Designing a minibinder against chorismate mutase

The target is chorismate mutase from Nocardiaceae: MSASIDFAAASFTRTDDADVTAAEHEIDAMHDEIERLDATILAAVERRNEVARTVGLAQAAQGRSASNVREMSALQRFGDLGQEGRTLGMLLLRMGRGRMAH

The starting binder is: SREREEAREEFEARFSGEDARLYIRIFEAMEEEASPASLARLSREDLEENIRDLRRNRDYNRDLPGARRFYERLIRKYERALAAR

Folding the sequences together gives this model.
């Protein structure tokens, strides 16, 4: 086993180095995807703010008054992410309403 | 209402700062929107849609008894208005 041990040691070192390098590339790719997801999230929030303003104006023109109940219902899906998700939902609500709390 | 004040205490314990205050203001607005005059302006379809949304809100808040009871109270008001149609 002495020759096998030498080959096994070299093989283990080479295999371990290749495994570590592959893991590092996978982690780098995950960072890149997170950055792309962040950009997507930003764009979606900006679009959500635009749509929320448009809906609010249309509802005001129609004399409808039920937007608070519906808006709260739509945001509670973020509660699936736990308490931080509920906080995110409230932040989105605040941004869509602009500076005014209603 | 007592239900709204119970919910206020729950929100202040669970959320902090601006989030709790925004929750409270929205609950106040929902209570005002459930006035008889406001409900009388809603169509049957609007009343039904609000009841579905209020039930969803109640179910998502079942771990907060004050908030749950607040939504139950509003549901009863909307159901009475629908039945009066």
């Amino acid at each position: 086993m002495s020759a096998s041990i030498d080959f096994a040691a070299a093989s283990f070192t080479r295999t371990d180095d290749a495994d570590v390098t592959a893991a590092e590339h996978e982690i780098d790719a995950m960072h890149d995807e997170i950055e792309r997801l962040d950009a997507t999230i930003l764009a979606a929030v900006e679009r959500r703010n635009e749509v929320a303003r448009t809906v609010g104006l249309a509802q005001a023109a129609q004399g409808r008054s039920a937007s608070n109940v519906r808006e709260m219902s739509a945001l509670q899906r973020f509660g699936d992410l736990g308490q931080e998700g509920r906080t995110l939902g409230m932040l989105l609500l605040r941004m869509g309403r602009g500076r005014m709390a209603h | 209402s007592r239900e709204r004040e119970e919910a206020r205490e729950e929100f202040e314990a669970r959320f902090s700062g601006e989030d709790a205050r925004l929750y409270i203001r929205i609950f106040e607005a929902m209570e005002e929107e459930a006035s008889p005059a406001s409900l009388a302006r809603l169509s049957r379809e609007d009343l039904e849609e609000n009841i579905r949304d209020l039930r969803r809100n109640r179910d998502y808040n079942r771990d907060l008894p004050g908030a749950r009871r607040f939504y139950e109270r509003l549901i009863r008001k909307y159901e009475r208005a629908l039945a009066a149609r």

All structures and changes in binding described here are computed predictions, not experimental observations.

Problem: In the binder, Asp19 and Asp63 form salt bridges with target Arg94 and Arg86, while Glu33 hydrogen-bonds to target Asn68, and Asn57 to the target backbone at Val69 and Ser73. How does Asp19Arg + Glu33Leu + Asn57Tyr + Asp63Tyr fare?

Solution: It scores far below the start, which remains the working design. No reliable pose emerges, perhaps because so many polar partners go at once.

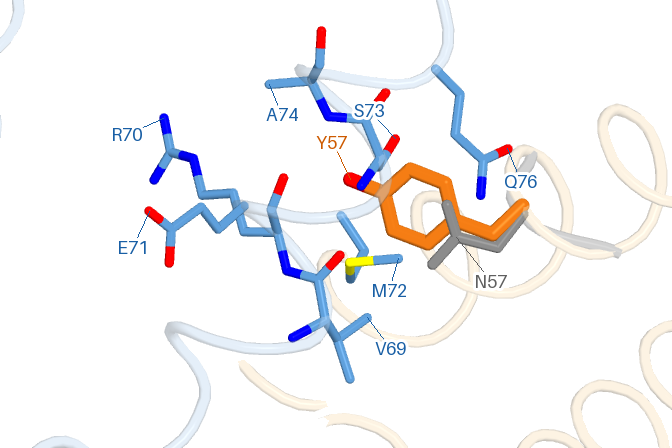
Asn57Tyr overlaid on the earlier pose near target Val69 and Ser73, with the old side chain gray, the new orange and target residues blue. Each close-up shows one of several predicted models, with close polar atoms joined by dashes; some don't hold up in repeat predictions, and the text doesn't count them.

Problem: Binder Leu22 lies against target Met90, Leu93 and Arg94, Asp46 has no steady partner, and Asn57 bonds to the target backbone. What does Leu22Gln + Asp46Glu + Asn57Leu do?

Solution: The variant scores above the start and becomes the working design. Gln22 keeps only target Met90, Glu46 forms a salt bridge with target Arg64, and Leu57 nestles against target Met72, Ser73 and Gln76. The longer acid and added nonpolar packing may both help.

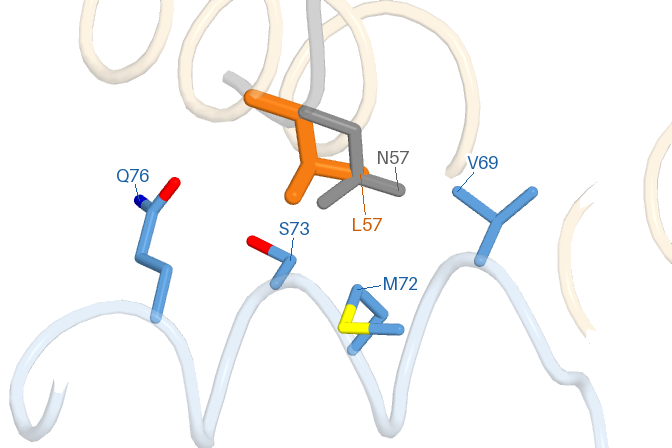
Asn57Leu beside target Met72, Ser73 and Gln76.

Problem: Binder Met30 covers target Asn68, Val69 and Met72, and Tyr71 grazes that methionine. What follows from Met30Phe + Tyr71Ile?

Solution: It scores far below the working design and cannot be placed with confidence. A rigid ring may fit poorly where flexible methionine sat, though either swap could be responsible.

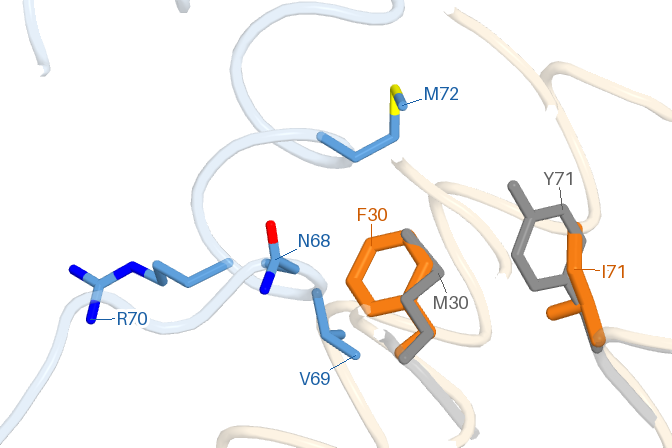
Met30Phe + Tyr71Ile overlaid on the earlier pose near target Val69 and Met72.

Problem: In the binder's loops, Phe15 touches target Gln83 and Arg86, and Leu64 brushes that arginine. On its second helix, Ile26 meets target Met72 and Met90, and Met30 meets target Asn68, Val69 and Met72. What about Phe15Asn + Ile26Lys + Met30Ile + Leu64Tyr?

Solution: It scores about level with the working design and is not kept. Asn15 hydrogen-bonds to target Arg86, Lys26 pairs with target Glu71, and Ile30 retains methionine's partners. Losses elsewhere, including binder Arg56's bond to target Ser73, may offset the gains.

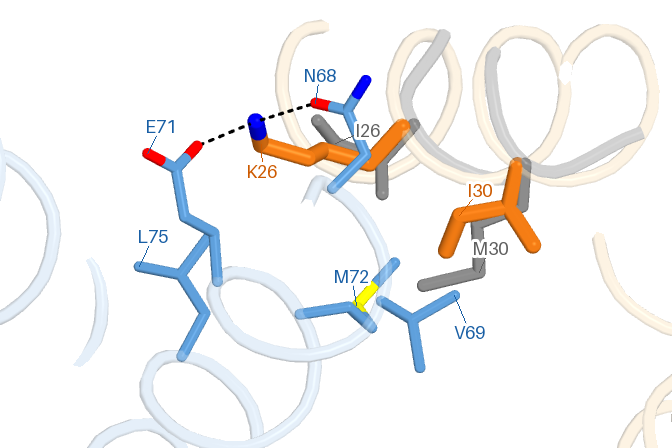
Ile26Lys + Met30Ile near target Glu71 and Met72, with the old binder overlaid.

Problem: On the binder's fourth helix, Glu46 pairs with target Arg64, and Leu57 contacts target Met72, Ser73 and Gln76. What if both revert, through Glu46Asp + Leu57Asn?

Solution: The reversion scores below the working design. The salt bridge disappears and Asn57 touches only target Ser73, suggesting that at least one of Glu46 and Leu57 contributed to the earlier gain.

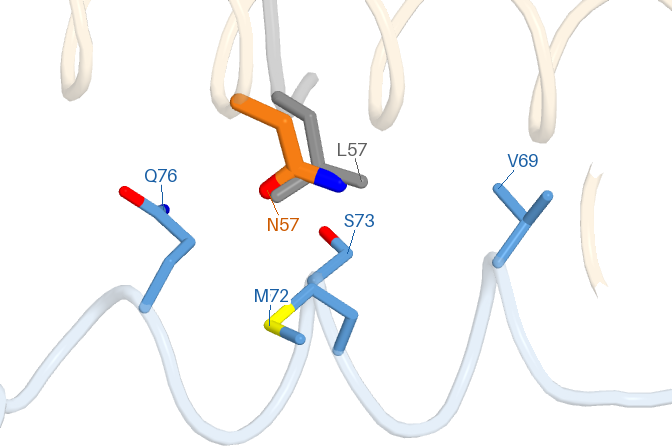
Leu57Asn with target Met72, Ser73 and Gln76.

Problem: Binder Phe15 touches target Gln83 and Arg86, Asp19 hydrogen-bonds to target Thr87, and Leu57 and Tyr60 share target Gln76. Where does Phe15Ala + Asp19Gly + Leu57Lys + Tyr60Phe score?

Solution: Far below the working design, with no dependable pose. Burying lysine's charge could be costly, as could putting flexible glycine in a helix.

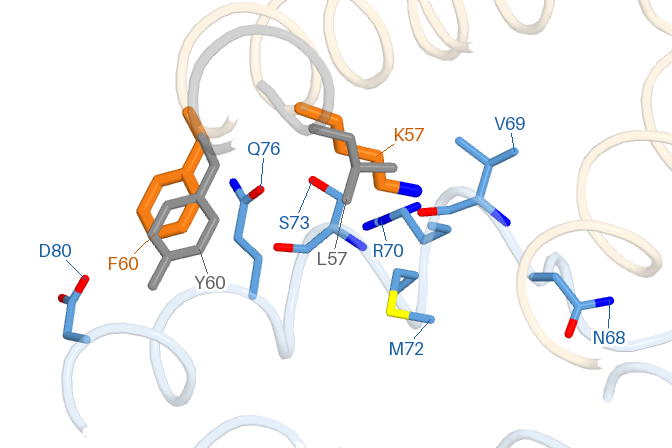
Leu57Lys + Tyr60Phe overlaid on the earlier pose near target Met72 and Gln76.

Problem: Binder Phe15 rests on target Gln83 and Arg86, Ile26 and Leu57 both contact target Met72, and Ala29 skims target Asn68. How does Phe15Leu + Ile26Val + Ala29Val + Leu57Phe compare?

Solution: This variant scores far below the working design, and its placement is uncertain. Every swap stays nonpolar, so side-chain shape or valine's poor fit to helices may be the cause.

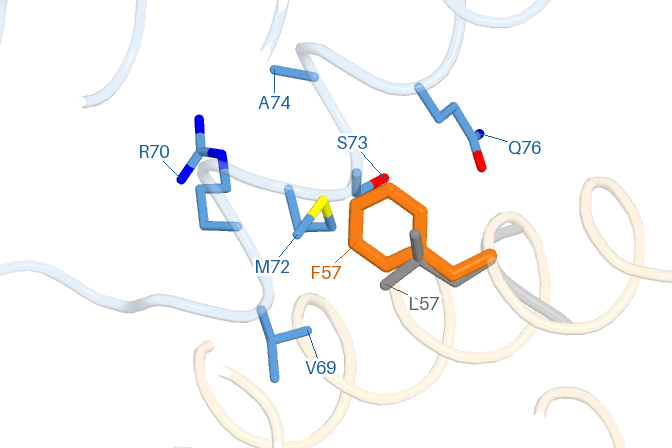
Leu57Phe overlaid on the earlier pose near target Met72 and Ser73.

Problem: Binder Leu57 spans target Met72, Ser73 and Gln76, and Tyr60 leans on that same glutamine. What comes of Leu57Ala + Tyr60Phe?

Solution: The pair scores below the working design. Phe60 touches target Gln76 and Arg77, but Ala57 reaches only target Ser73. Alanine is probably too small to replace leucine's packing.

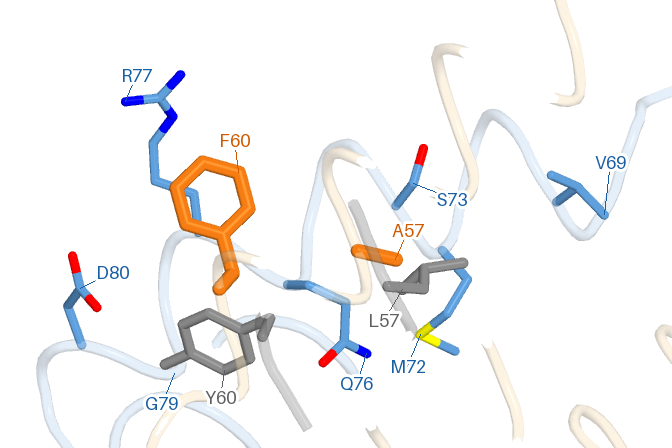
Leu57Ala + Tyr60Phe beside target Ser73, Gln76 and Arg77.

Problem: Binder Phe15 contacts target Gln83 and Arg86, Gln22 meets target Met90, Glu49 pairs with target Arg70, and Tyr71 grazes target Met72. What does Phe15Ile + Gln22Arg + Glu49Arg + Tyr71Trp do?

Solution: It scores far below the working design, without a trustworthy pose. The added arginines may be repelled by this arginine-rich target surface.

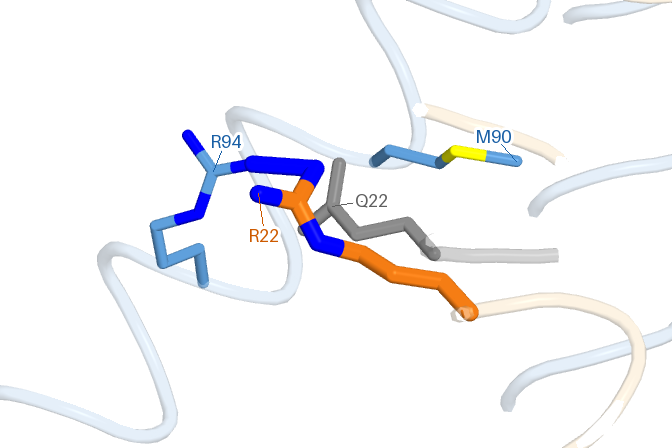
Gln22Arg near target Met90 and Arg94.

Problem: Binder Glu33 hydrogen-bonds to target Asn68, while Glu46 and Glu49 form salt bridges with target Arg64 and Arg70. How does Glu33Ser + Glu46Gln + Glu49Asn fare?

Solution: The score falls far below the working design's, and the pose is unresolved. Removing all three acids plausibly costs too much charge attraction, though each need not be essential.

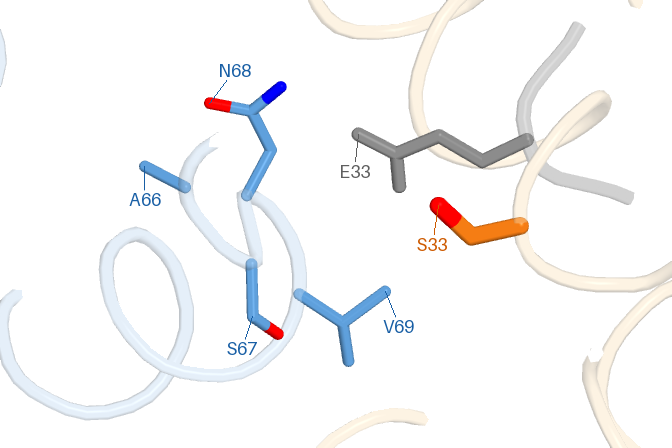
Glu33Ser near target Ser67 and Asn68.

Problem: Binder Ile26 touches target Met72 and Met90, Ala29 skims target Asn68, Glu49 pairs with target Arg70, and Tyr60 rests on target Gln76. What about Ile26Leu + Ala29Gly + Glu49Trp + Tyr60Lys?

Solution: It scores above the working design and replaces it. Leu26 sits against target Asn68 and Met72, while Lys60 keeps target Gln76 and adds a salt bridge to target Asp80. That bridge, and another from binder Asp19 to target Arg86, may compensate for Trp49 merely brushing target Arg70.

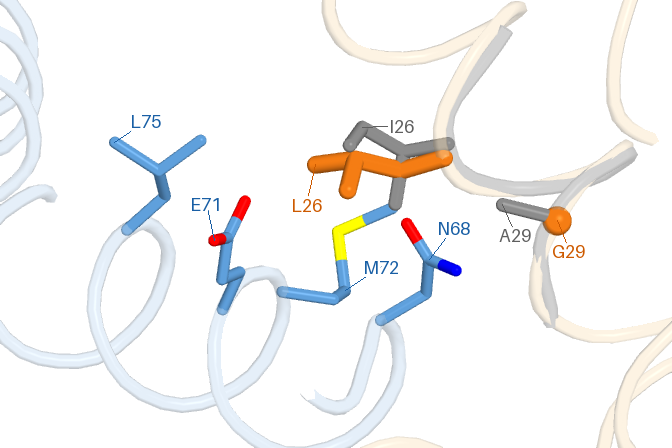
Ile26Leu + Ala29Gly near target Asn68 and Met72, with the old binder overlaid.

Problem: Binder Phe27 contacts target Met72, and Glu33 lies along target Ser67 and Asn68, hydrogen-bonding to the latter. Where does Phe27Leu + Glu33Gln score?

Solution: Above the working design, so both swaps carry forward. Leu27 retains target Met72, Gln33 bonds to the target backbone at Ala66 and Asn68, and binder Trp49 settles onto target Arg70. An amide can both donate and accept hydrogen bonds, which may suit this exposed backbone.

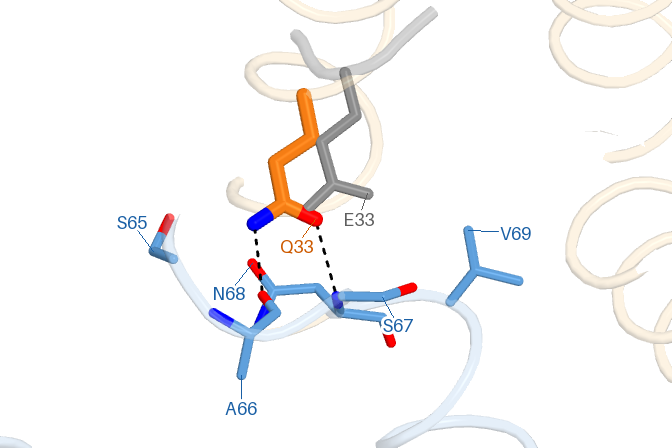
Glu33Gln beside target Ala66, Ser67 and Asn68.

Problem: Binder Gln22 touches target Met90, Trp49 touches target Arg70, Leu57 spans target Met72, Ser73 and Gln76, and Lys60 pairs with target Asp80. What follows from Gln22Ile + Trp49Glu + Leu57Asn + Lys60Glu?

Solution: The variant scores far below the working design. Glu49 regains its salt bridge and Asn57 hydrogen-bonds to target Ser73, but losing leucine's packing and lysine's charge pairing probably outweighs both.

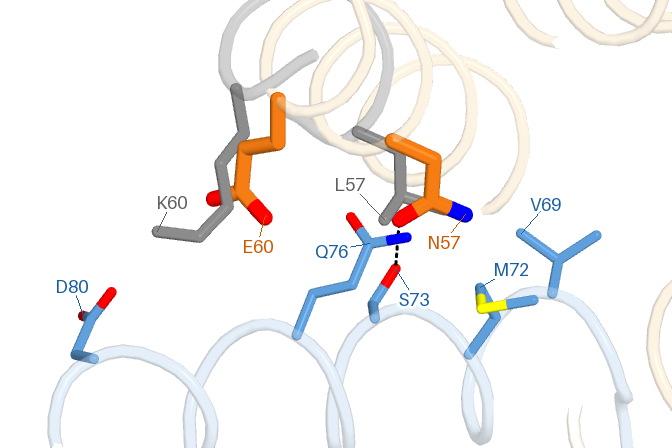
Leu57Asn + Lys60Glu with target Ser73, Gln76 and Asp80.

Problem: Binder Glu46 pairs with target Arg64, and Leu57 covers target Met72, Ser73 and Gln76. How does Glu46Lys + Leu57Asn compare?

Solution: It scores far below the working design. Lys46 finds no stable partner, and Asn57 keeps only target Gln76. Reversing the charge near an arginine likely compounds the lost packing.

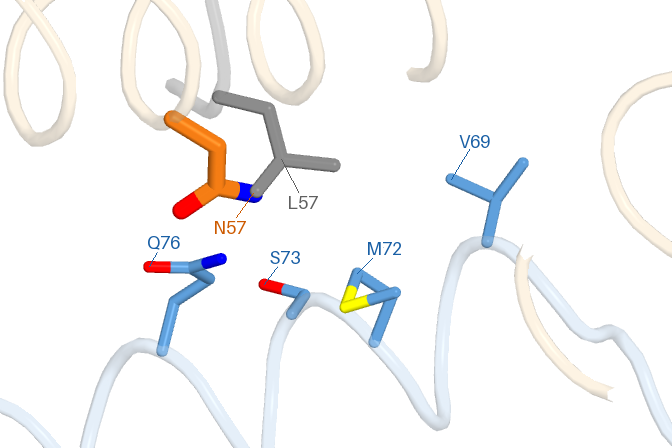
Leu57Asn near target Met72 and Gln76.

Problem: Binder Asp19 pairs with target Arg86, Glu28 has no steady partner, Asp53 touches target Ser73, and Asn61 hydrogen-bonds to target Gln76. What does Asp19Gln + Glu28Ser + Asp53Ala + Asn61Glu do?

Solution: Scoring above the working design, it takes over. Gln19 hydrogen-bonds to target Gln83 and Thr87 and lies against target Met90, while the other new residues make little or no contact. Gln19 is thus a plausible contributor, though no variant isolates it.

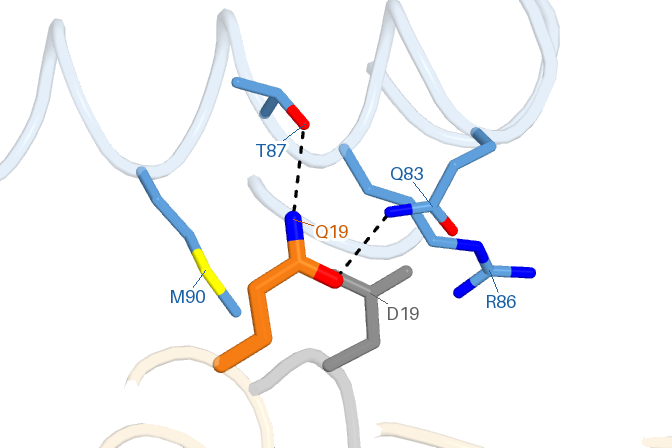
Asp19Gln among target Gln83, Arg86, Thr87 and Met90.

Problem: Binder Gln19 bonds to target Gln83 and Thr87, while Tyr23, Leu26 and Met30 cluster around target Met72. What comes of Gln19Tyr + Tyr23Glu + Leu26Trp + Met30Gln?

Solution: It scores far below the working design and yields no convincing pose. Added charge, polarity and bulk probably disrupt the nonpolar cluster.

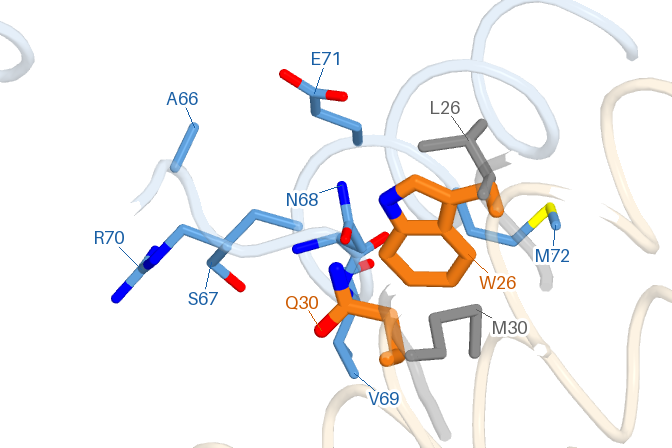
Leu26Trp + Met30Gln overlaid on the earlier pose near target Asn68 and Met72.

Problem: Binder Gln33 bonds to the target backbone at Ala66 and Asn68, and Leu57 presses against target Met72 and Gln76. Where does Gln33Arg + Leu57Ala score?

Solution: Far below the working design. Arg33 hydrogen-bonds to target Ser65, Ala66 and Asn68, but binder Ala57 and Leu27 both lose target Met72. The new bonds apparently cannot make up for that packing.

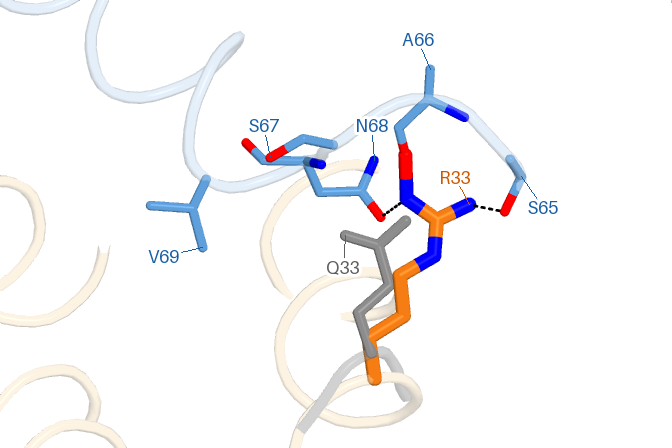
Gln33Arg beside target Ser65, Ala66 and Asn68.

Problem: Binder Gly29 skims target Asn68, Glu46 pairs with target Arg64, Trp49 rests on target Arg70, and Leu57 meets target Met72 and Gln76. How does Gly29Pro + Glu46Asp + Trp49Asp + Leu57Val fare?

Solution: This variant scores far below the working design, with no reliable pose to explain why. Proline may distort the second helix, and the shorter side chains may miss their partners.

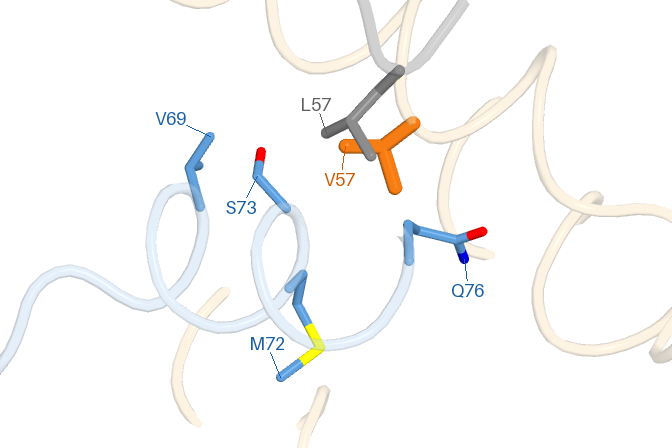
Leu57Val near target Met72 and Gln76.

The best design overall is the working design reached with Asp19Gln + Glu28Ser + Asp53Ala + Asn61Glu. It scores far above the start and has a confidently predicted interface: SREREEAREEFEARFSGEQARQYIRLLSGMEEQASPASLARLSREELEWNIRALRRLRDKERDLPGARRFYERLIRKYERALAAR

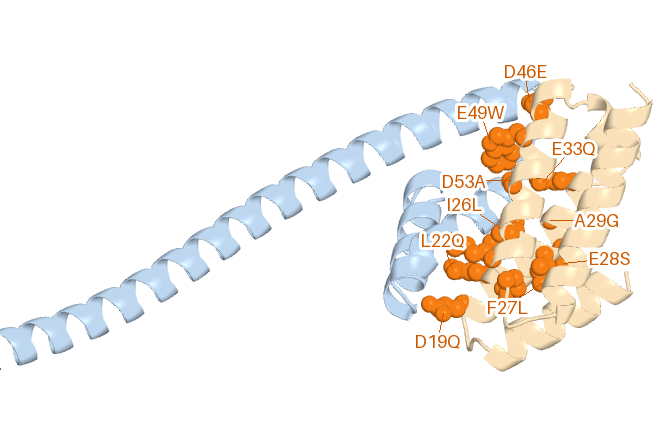
The final complex, with the target pale blue, the binder pale orange and side chains that differ from the start as orange spheres.

The predictions favor a binder that surrounds target Met72 with largely nonpolar side chains: Tyr23, Leu26, Leu27 and Met30 from the second helix, and Leu57 from the fourth. Every variant that replaces Leu57 scores lower, although each also carries other swaps.

Around that core, they favor amides at binder position 19, for target Gln83 and Thr87, and at 33, for the target backbone at Ala66 and Asn68. Binder Glu46 supplies an acid long enough to reach target Arg64, Lys60 a positive charge for target Asp80, and Trp49 a broad surface for target Arg70.

They disfavor combinations that shrink, enlarge or add polarity to binder position 57, crowd the nonpolar cluster with larger rings, put proline in the second helix, or place like charges opposite target Arg64 and Asp80.